# Side-chain swaps in a minibinder against a Streptomyces DUF6192 family protein

Target sequence: MSEEFEKVGAVSQRRYEQIVAELRSAAGLLTQAQFTIGDRALEIEPMGPCSEPVANTAWLVEESLTRLAKDIGLPVTTVEQARWTASRWPTDRRRKFESFTVHQVLARIDDDAERFASIDNLPDGKTHWTLDDARRRSDFQAEPPVPP

Starting binder sequence: MSDEDKLTEEEILRAVIRLMQLRRDNPSVDGREAARALAAFAADINNGRDREAWRKFDDWIERQRRR

The predicted pose of the binder on its target:
């Protein structure tokens, strides 16, 4: 009844809700694709086992991931970051409608219990993560870029 | 029949990778335009217009690469 009188900026409440749904769909596709890249990279090169030093497999891991990155046309760092992020978030702990970048930033939290709880513990008054909020949570002293 | 008209998960992944490549190769591509293009792609898929979504997204990618 009063919904038609409520505006969000220049649009009706109904149009605003449509826009949110569209953006959520796009974010969901991007998050899913980036986790798929990470999961497939993990399948090619699993994280090192506890009994083997990571350094003993580092050159083989870099070569296979370098090959993958070249074959799919992405930077090696993009593939490596996706692989690492996927290793930090079990499938049941991922939040499809939060961005991959939020997952990637929060993946820096060392403690598993703290990391998994963090993505569900949004900052006060927020319903979704922003990148700045994730940076604050993952790093006590997030250093902004120093102006040149 | 209609399954043949749907994009597979691999095809959707490939489309997203092409967007990531585009932005890597063309840093001047407006991030808001990229988000809008992806949102339109997702919306068309949700409405069952998968092949049209693919063609329009591919067209948009190619236009950015050639400007």
């Amino acid at each position: 009844m009063s919904e038609e009188f409520e505006k969000v900026g220049a649009v009706s409440q109904r149009r605003y809700e449509q826009i949110v749904a569209e953006l959520r769909s796009a974010a969901g596709l991007l998050t899913q694709a980036q986790f798929t890249i990470g999961d497939r990279a993990l399948e090619i090169e699993p994280m090192g086992p506890c009994s083997e030093p990571v350094a003993n497999t580092a050159w083989l891991v870099e070569e296979s991931l370098t090959r993958l990155a070249k074959d799919i046309g992405l930077p090696v760092t993009t593939v490596e970051q996706a692989r690492w992020t996927a290793s930090r978030w079990p499938t049941d702990r991922r939040r499809k409608f939060e961005s991959f970048t939020v997952h990637q930033v929060l993946a820096r939290i060392d403690d598993d219990a703290e990391r998994f709880a963090s993505i569900d513990n949004l900052p006060d008054g927020k319903t979704h993560w922003t990148l700045d909020d994730a940076r604050r949570r993952s790093d006590f002293q997030a250093e902004p870029p120093v102006p040149p | 029949m209609s399954d043949e008209d749907k994009l597979t998960e691999e095809e959707i992944l490939r489309a997203v990778i092409r967007l990531m490549q585009l932005r890597r190769d063309n840093p001047s591509v407006d991030g808001r335009e990229a988000a809008r293009a992806l949102a339109a792609f997702a919306a068309d898929i949700n409405n069952g217009r998968d092949r049209e979504a693919w063609r329009k997204f591919d067209d948009w990618i190619e236009r950015q690469r050639r400007r």

The target is a DUF6192 family protein from Streptomyces, or possibly one domain of it. Its site is a largely nonpolar helical face (A26, L29, L30, A33, I37), flanked by S25 and R40 and adjoining I72 and the loop residues G73, L74 and P75. The 67-residue binder meets it with the first two of its three helices.

All structures and binding effects here come from computation, not from measurement. Each candidate carries two swaps in the binder and is compared with the incumbent, the best design so far.

## Q21->N and A42->W

Binder Q21 hydrogen-bonds to the backbone of target I72 and G73, while A42 rests on target S25. The candidate is predicted to bind more weakly and is dropped. Its placement is uncertain, but asparagine may fall short of the backbone, and tryptophan may crowd the helix.

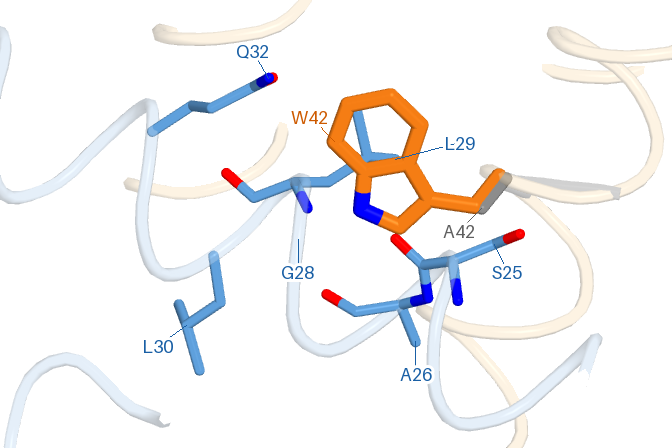
A42->W is overlaid on the earlier pose, with the old side chain gray, the new one orange, and target residues including S25 and L29 blue. Only one of the repeated predictions is pictured each time, with dashes for its possible hydrogen bonds; a bond that most other predictions lack is treated as absent in the text.

## Q21->I and A42->S

The same binder positions change, one bonded to target I72 and G73, the other against target S25. A weaker binder is expected, so the starting design stays. No reliable complex emerges. Isoleucine cannot form side-chain hydrogen bonds, which may matter, although serine could also contribute.

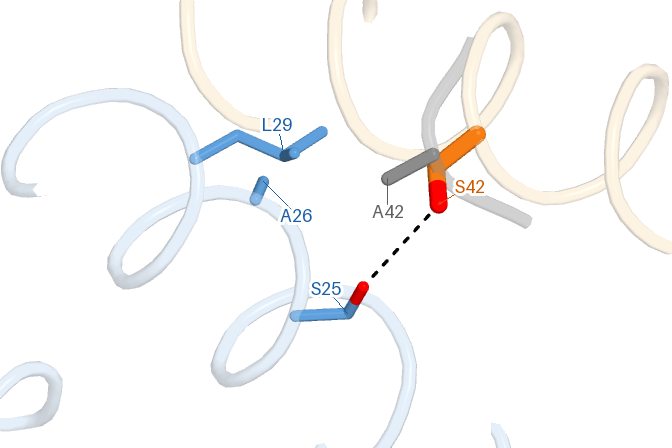
A42->S is shown beside target S25, A26 and L29.

## Q21->T and A39->N

The swaps replace Q21, with its bonds to the target backbone, and A39, which grazes target E22, L23 and A26. Predicted binding weakens, and neither is kept. The binding mode is unresolved. All three replacements for Q21 lack its polar reach, a plausible shared cause, though none is tested alone.

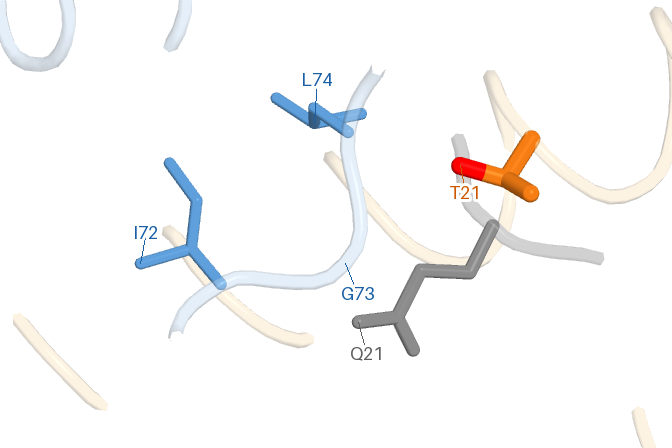
Q21->T appears with target I72, G73 and L74.

## R24->H and A35->T

R24 in binder helix 1 lies against target P75, and A35 in helix 2 brushes target A26. This candidate is predicted to bind more tightly and becomes the incumbent. H24 keeps the proline contact, T35 lightly meets target L23 and A26, and binder Q21 loses its bond to target G73. A compact ring may suit proline better than flexible arginine does, but either swap could be responsible.

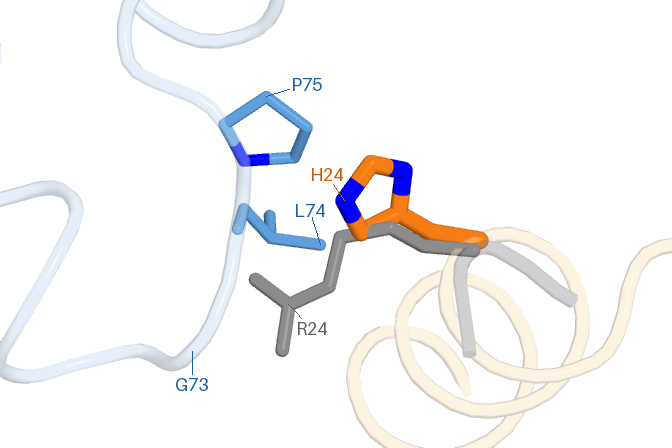
R24->H is drawn beside target G73, L74 and P75.

## V16->I and M20->W

In binder helix 1, V16 contacts target L29, L30 and A33, and M20 contacts target Q34, I37 and L74. The result is expected to be a much weaker binder and is discarded. It has no dependable placement. Both swaps add bulk, suggesting that the middle of the interface has little spare room.

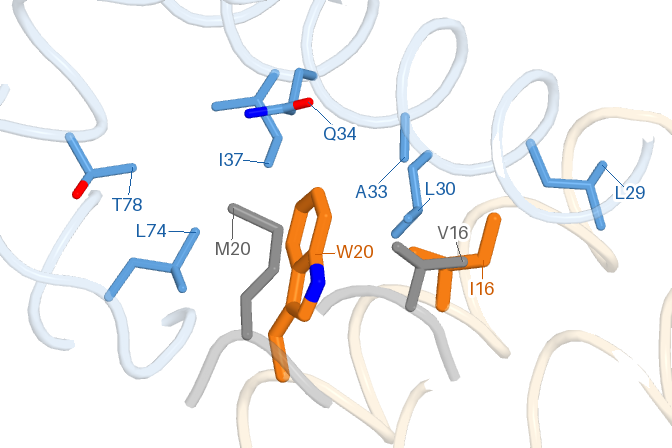
V16->I and M20->W are shown among target L30, A33, I37 and L74.

## V16->D and L38->A

V16 sits among target L29, L30 and A33, while L38 in helix 2 covers target A26 and L30. Predicted binding falls sharply, leaving the incumbent in place. The new contacts cannot be assigned. Burying a charge is probably costly, and alanine removes most of leucine's nonpolar surface.

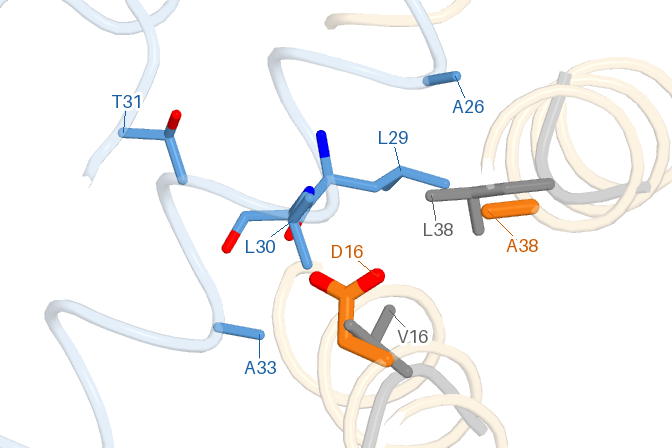
V16->D and L38->A are overlaid on the earlier pose near target A26, L29, L30 and A33.

## H24->W and L38->I

Binder H24 leans on target P75, and L38 on target A26 and L30. The candidate is predicted to bind far more weakly and is set aside. With no trustworthy structure, the cause is conjecture: tryptophan may be too wide for the loop, or isoleucine's branching near the backbone may spoil the fit.

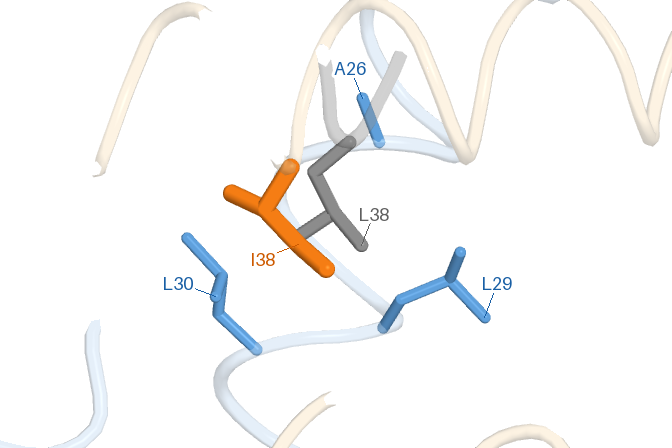
L38->I appears beside target A26, L29 and L30.

## E9->Q and V16->S

Binder E9 has no lasting target contact, whereas V16 touches target L29, L30 and A33. This pair is expected to give a weaker binder and is not retained. The complex is poorly defined. Small, polar serine seems the likelier cause, since it would leave a nonpolar patch underfilled.

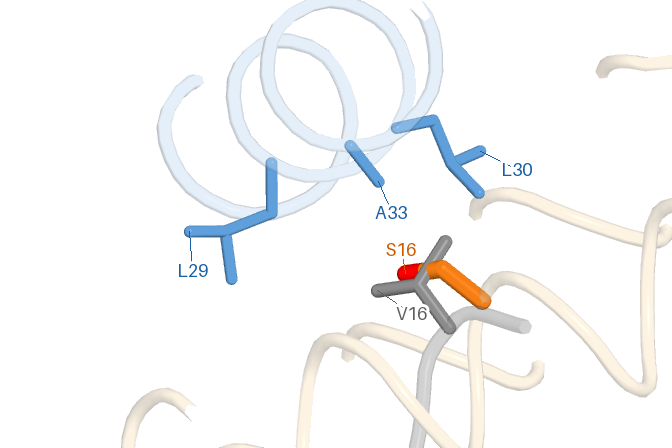
V16->S is drawn with target L29, L30 and A33.

## E9->S and L38->I

E9 again starts without a steady partner, and L38 lies on target A26 and L30. Much weaker binding is predicted, and the incumbent stands. No clear docking arrangement results. Two large losses now share L38->I, which suggests that leucine's shape matters, although both include another swap.

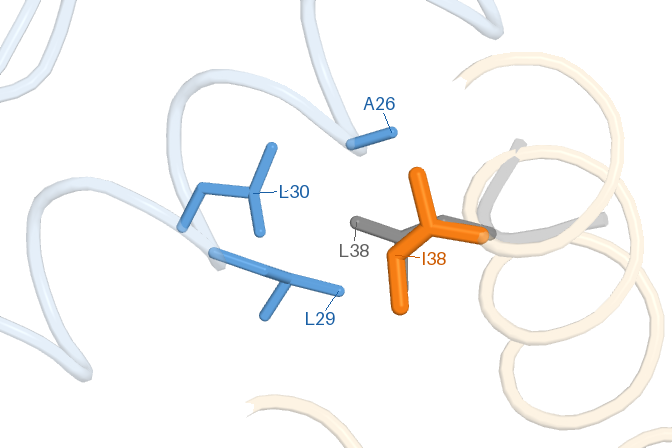
L38->I is shown against target A26, L29 and L30.

## L13->F and I17->L

On binder helix 1, L13 touches target A33 and T36, and I17 touches target I37. The candidate is predicted to bind more weakly and is dropped. F13 adds target I37 and L17 adds target L74, but binder F41 and A42 lose their contacts with target L29 and S25. Gains on helix 1 may come at the cost of displacing helix 2.

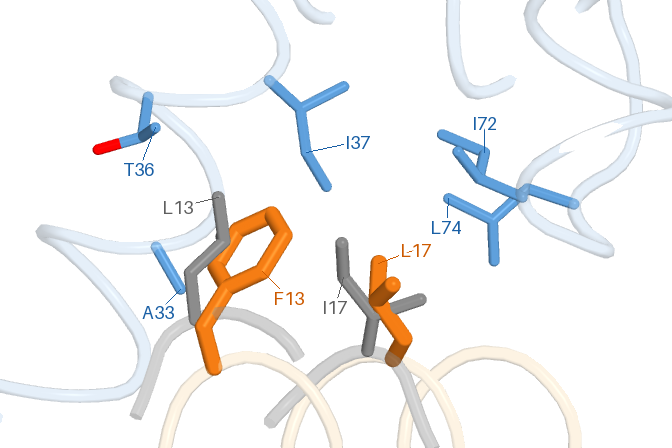
L13->F and I17->L appear with target A33, T36, I37 and L74.

## L13->F and L19->F

L13, against target A33 and T36, now changes together with L19, which has no consistent target contact. This is expected to be a much stronger binder, and it becomes the incumbent. F13 spans target A33, T36, I37 and R40, while F19 reaches target L30. The rings probably bury more nonpolar surface. Because L13->F also occurs in the previous candidate, the difference between the two lies in gaining F19, keeping I17, or both.

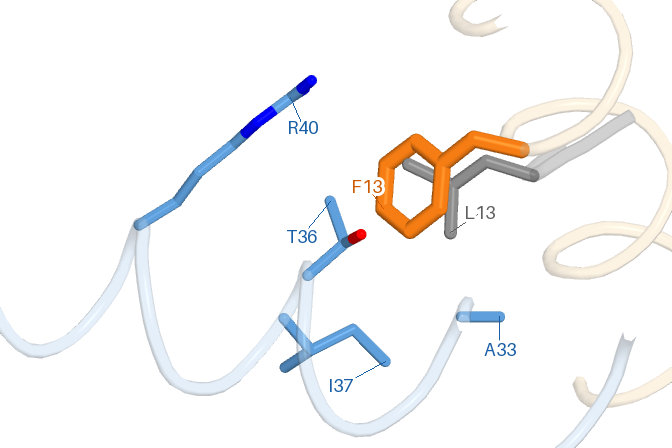
L13->F is drawn beside target A33, T36, I37 and R40.

## Q21->R and L38->R

Q21 bonds to the backbone of target I72 and touches target G73 and L74, while L38 covers target A26 and L30. Predicted binding is far weaker, so both swaps are rejected. The binder's position is unclear. Arginine at 38 would put charge on a nonpolar patch, and at 21 it may disrupt the hydrogen bond.

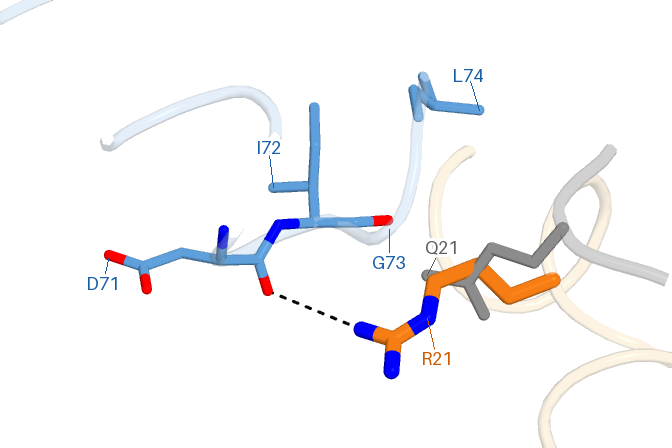
Q21->R is shown near target D71, I72, G73 and L74.

## F13->L and H24->E

F13 spans target A33, T36, I37 and R40, and H24 rests on target P75. The candidate is expected to be a weaker binder and is not kept. L13 retains only target A33 and T36, E24 still meets the proline, and binder V16 loses target L29. Reduced packing is a reasonable explanation, though the new charge may share the blame.

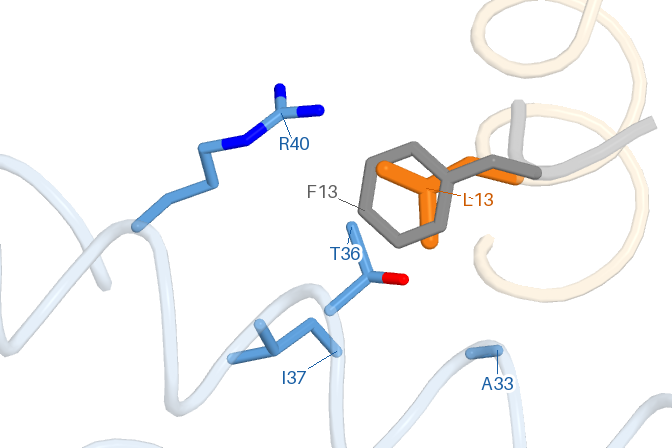
F13->L appears with target A33, T36, I37 and R40.

## F19->L and F41->H

These two binder rings contact neighboring target leucines, F19 on L30 and F41 on L29. With them replaced, the design is predicted to bind much more weakly, and the incumbent remains. L19 only skims target L30, and H41 has no steady partner. Elsewhere, binder V16 and A42 each lose a contact, binder I12 and T35 each gain one, and Q21 moves its bond from target I72 to G73. The rings may help seat the whole interface.

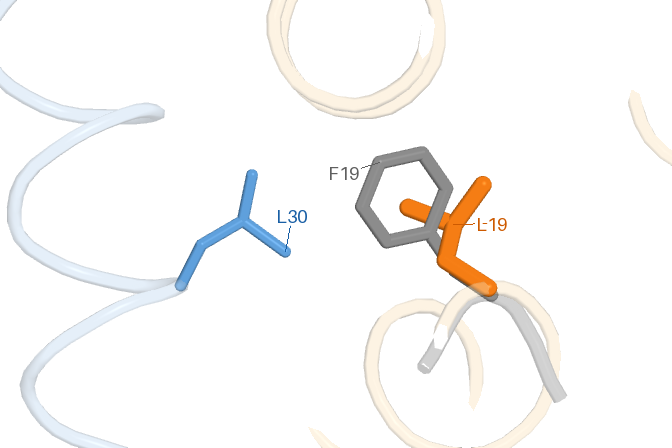
F19->L is shown beside target L30, with the old binder laid onto the new pose.

## E10->Q and A42->M

Binder E10 forms a salt bridge with target R40, and A42 fits against target S25 and L29. A far weaker binder is expected, and the candidate is discarded. Its contacts cannot be read reliably. Glutamine lacks the charge for the bridge, and methionine may overfill the space that alanine occupies.

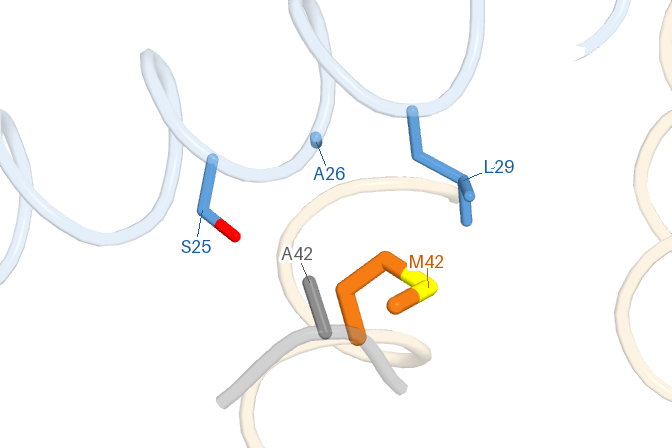
A42->M is drawn with target S25, A26 and L29.

## H24->D and T35->A

H24 lies on target P75, while T35 just reaches target L23. The candidate is predicted to bind far more weakly and goes no further. No convincing complex is found. Both acidic replacements for H24 accompany losses, hinting that a carboxylate suits the proline poorly, though neither is isolated.

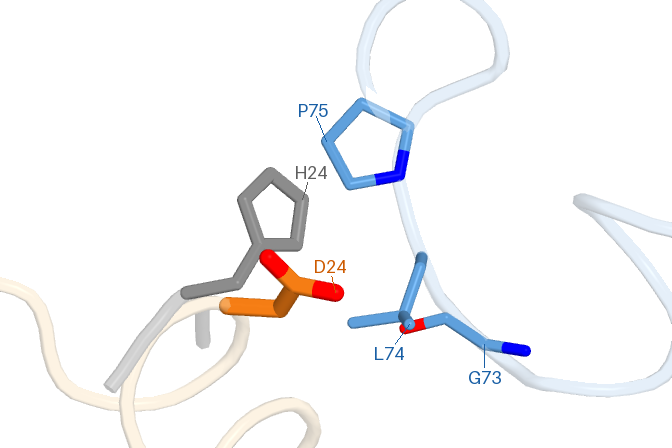
H24->D is overlaid on the earlier pose near target G73, L74 and P75.

## D25->R and A53->G

Neither D25 in binder helix 1 nor A53 in helix 3 contacts the target consistently. Tighter binding is predicted, making this the incumbent. R25 grazes target G73, and G53 still has no steady partner. Binder L38 gains target L29, while Q21 stops packing against target G73. These small shifts do not clearly explain the gain.

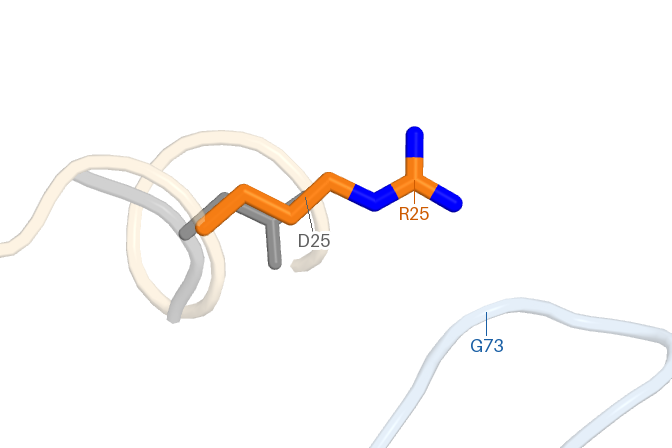
D25->R appears beside target G73.

## D5->N and K56->A

D5 sits in a binder loop and K56 in helix 3, both without stable target contacts. Predicted binding is essentially unchanged, and the incumbent is retained. Neither new residue engages the target, which probably explains the indifference.

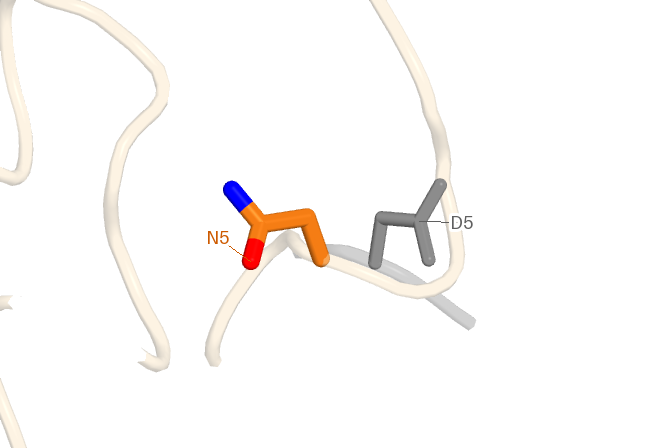
D5->N is shown with no target residue close enough to draw.

## A43->S and N46->E

In binder helix 2, A43 has no regular target partner, and N46 hydrogen-bonds to target S25. The candidate is expected to bind about as tightly as the incumbent, which stays. S43 remains unengaged and E46 keeps the bond, suggesting that either an amide or a carboxylate can serve here.

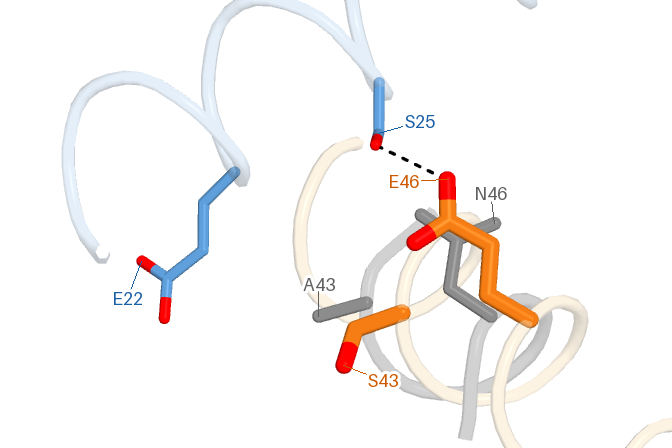
A43->S and N46->E are drawn with target E22 and S25.

## The resulting design

The best design overall carries L13->F, L19->F, R24->H, D25->R, A35->T and A53->G. It is predicted to bind far more tightly than the starting design, through a confidently modelled interface.

Final binder sequence: MSDEDKLTEEEIFRAVIRFMQLRHRNPSVDGREATRALAAFAADINNGRDREGWRKFDDWIERQRRR

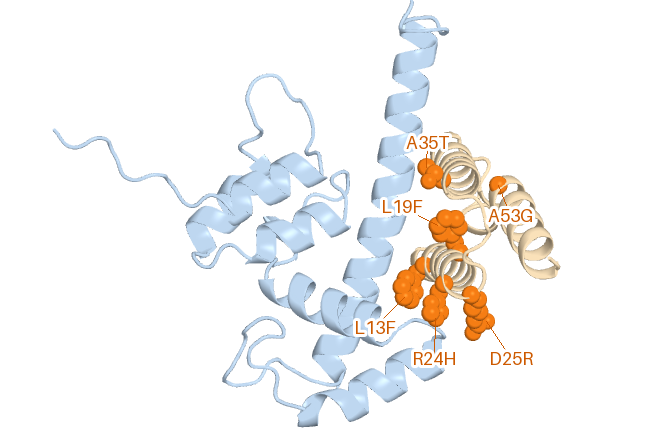
The whole complex shows the target in pale blue and the binder in pale orange, with side chains that differ from the start as orange spheres.

## What this target wants from a binder

The predictions favor a closely fitted nonpolar face spread over two helices, although paired swaps leave individual contributions uncertain. On binder helix 1, V16, I17 and M20 supply aliphatic packing against target L29, L30, A33, I37 and L74. Phenylalanines at binder 13 and 19 are favored together, the first over target A33, T36 and I37 and the second on target L30. On helix 2, the preferred set is leucine at 38, phenylalanine at 41 and a small alanine at 42, all converging on target L29.

Around this core, the models favor an acid at binder 10 for target R40, glutamine at 21 for the backbone of target I72, and histidine at 24 against target P75. Binder position 46 accepts asparagine or glutamate as a partner for target S25.

The predictions argue against extra bulk at binder 16, 20 and 42, polar residues at 16, and replacing Q21 or L38. They also disfavor acids or tryptophan at 24 and removing the phenylalanines at 19 and 41 together. Added contacts on one helix appear worthwhile only when the other stays seated.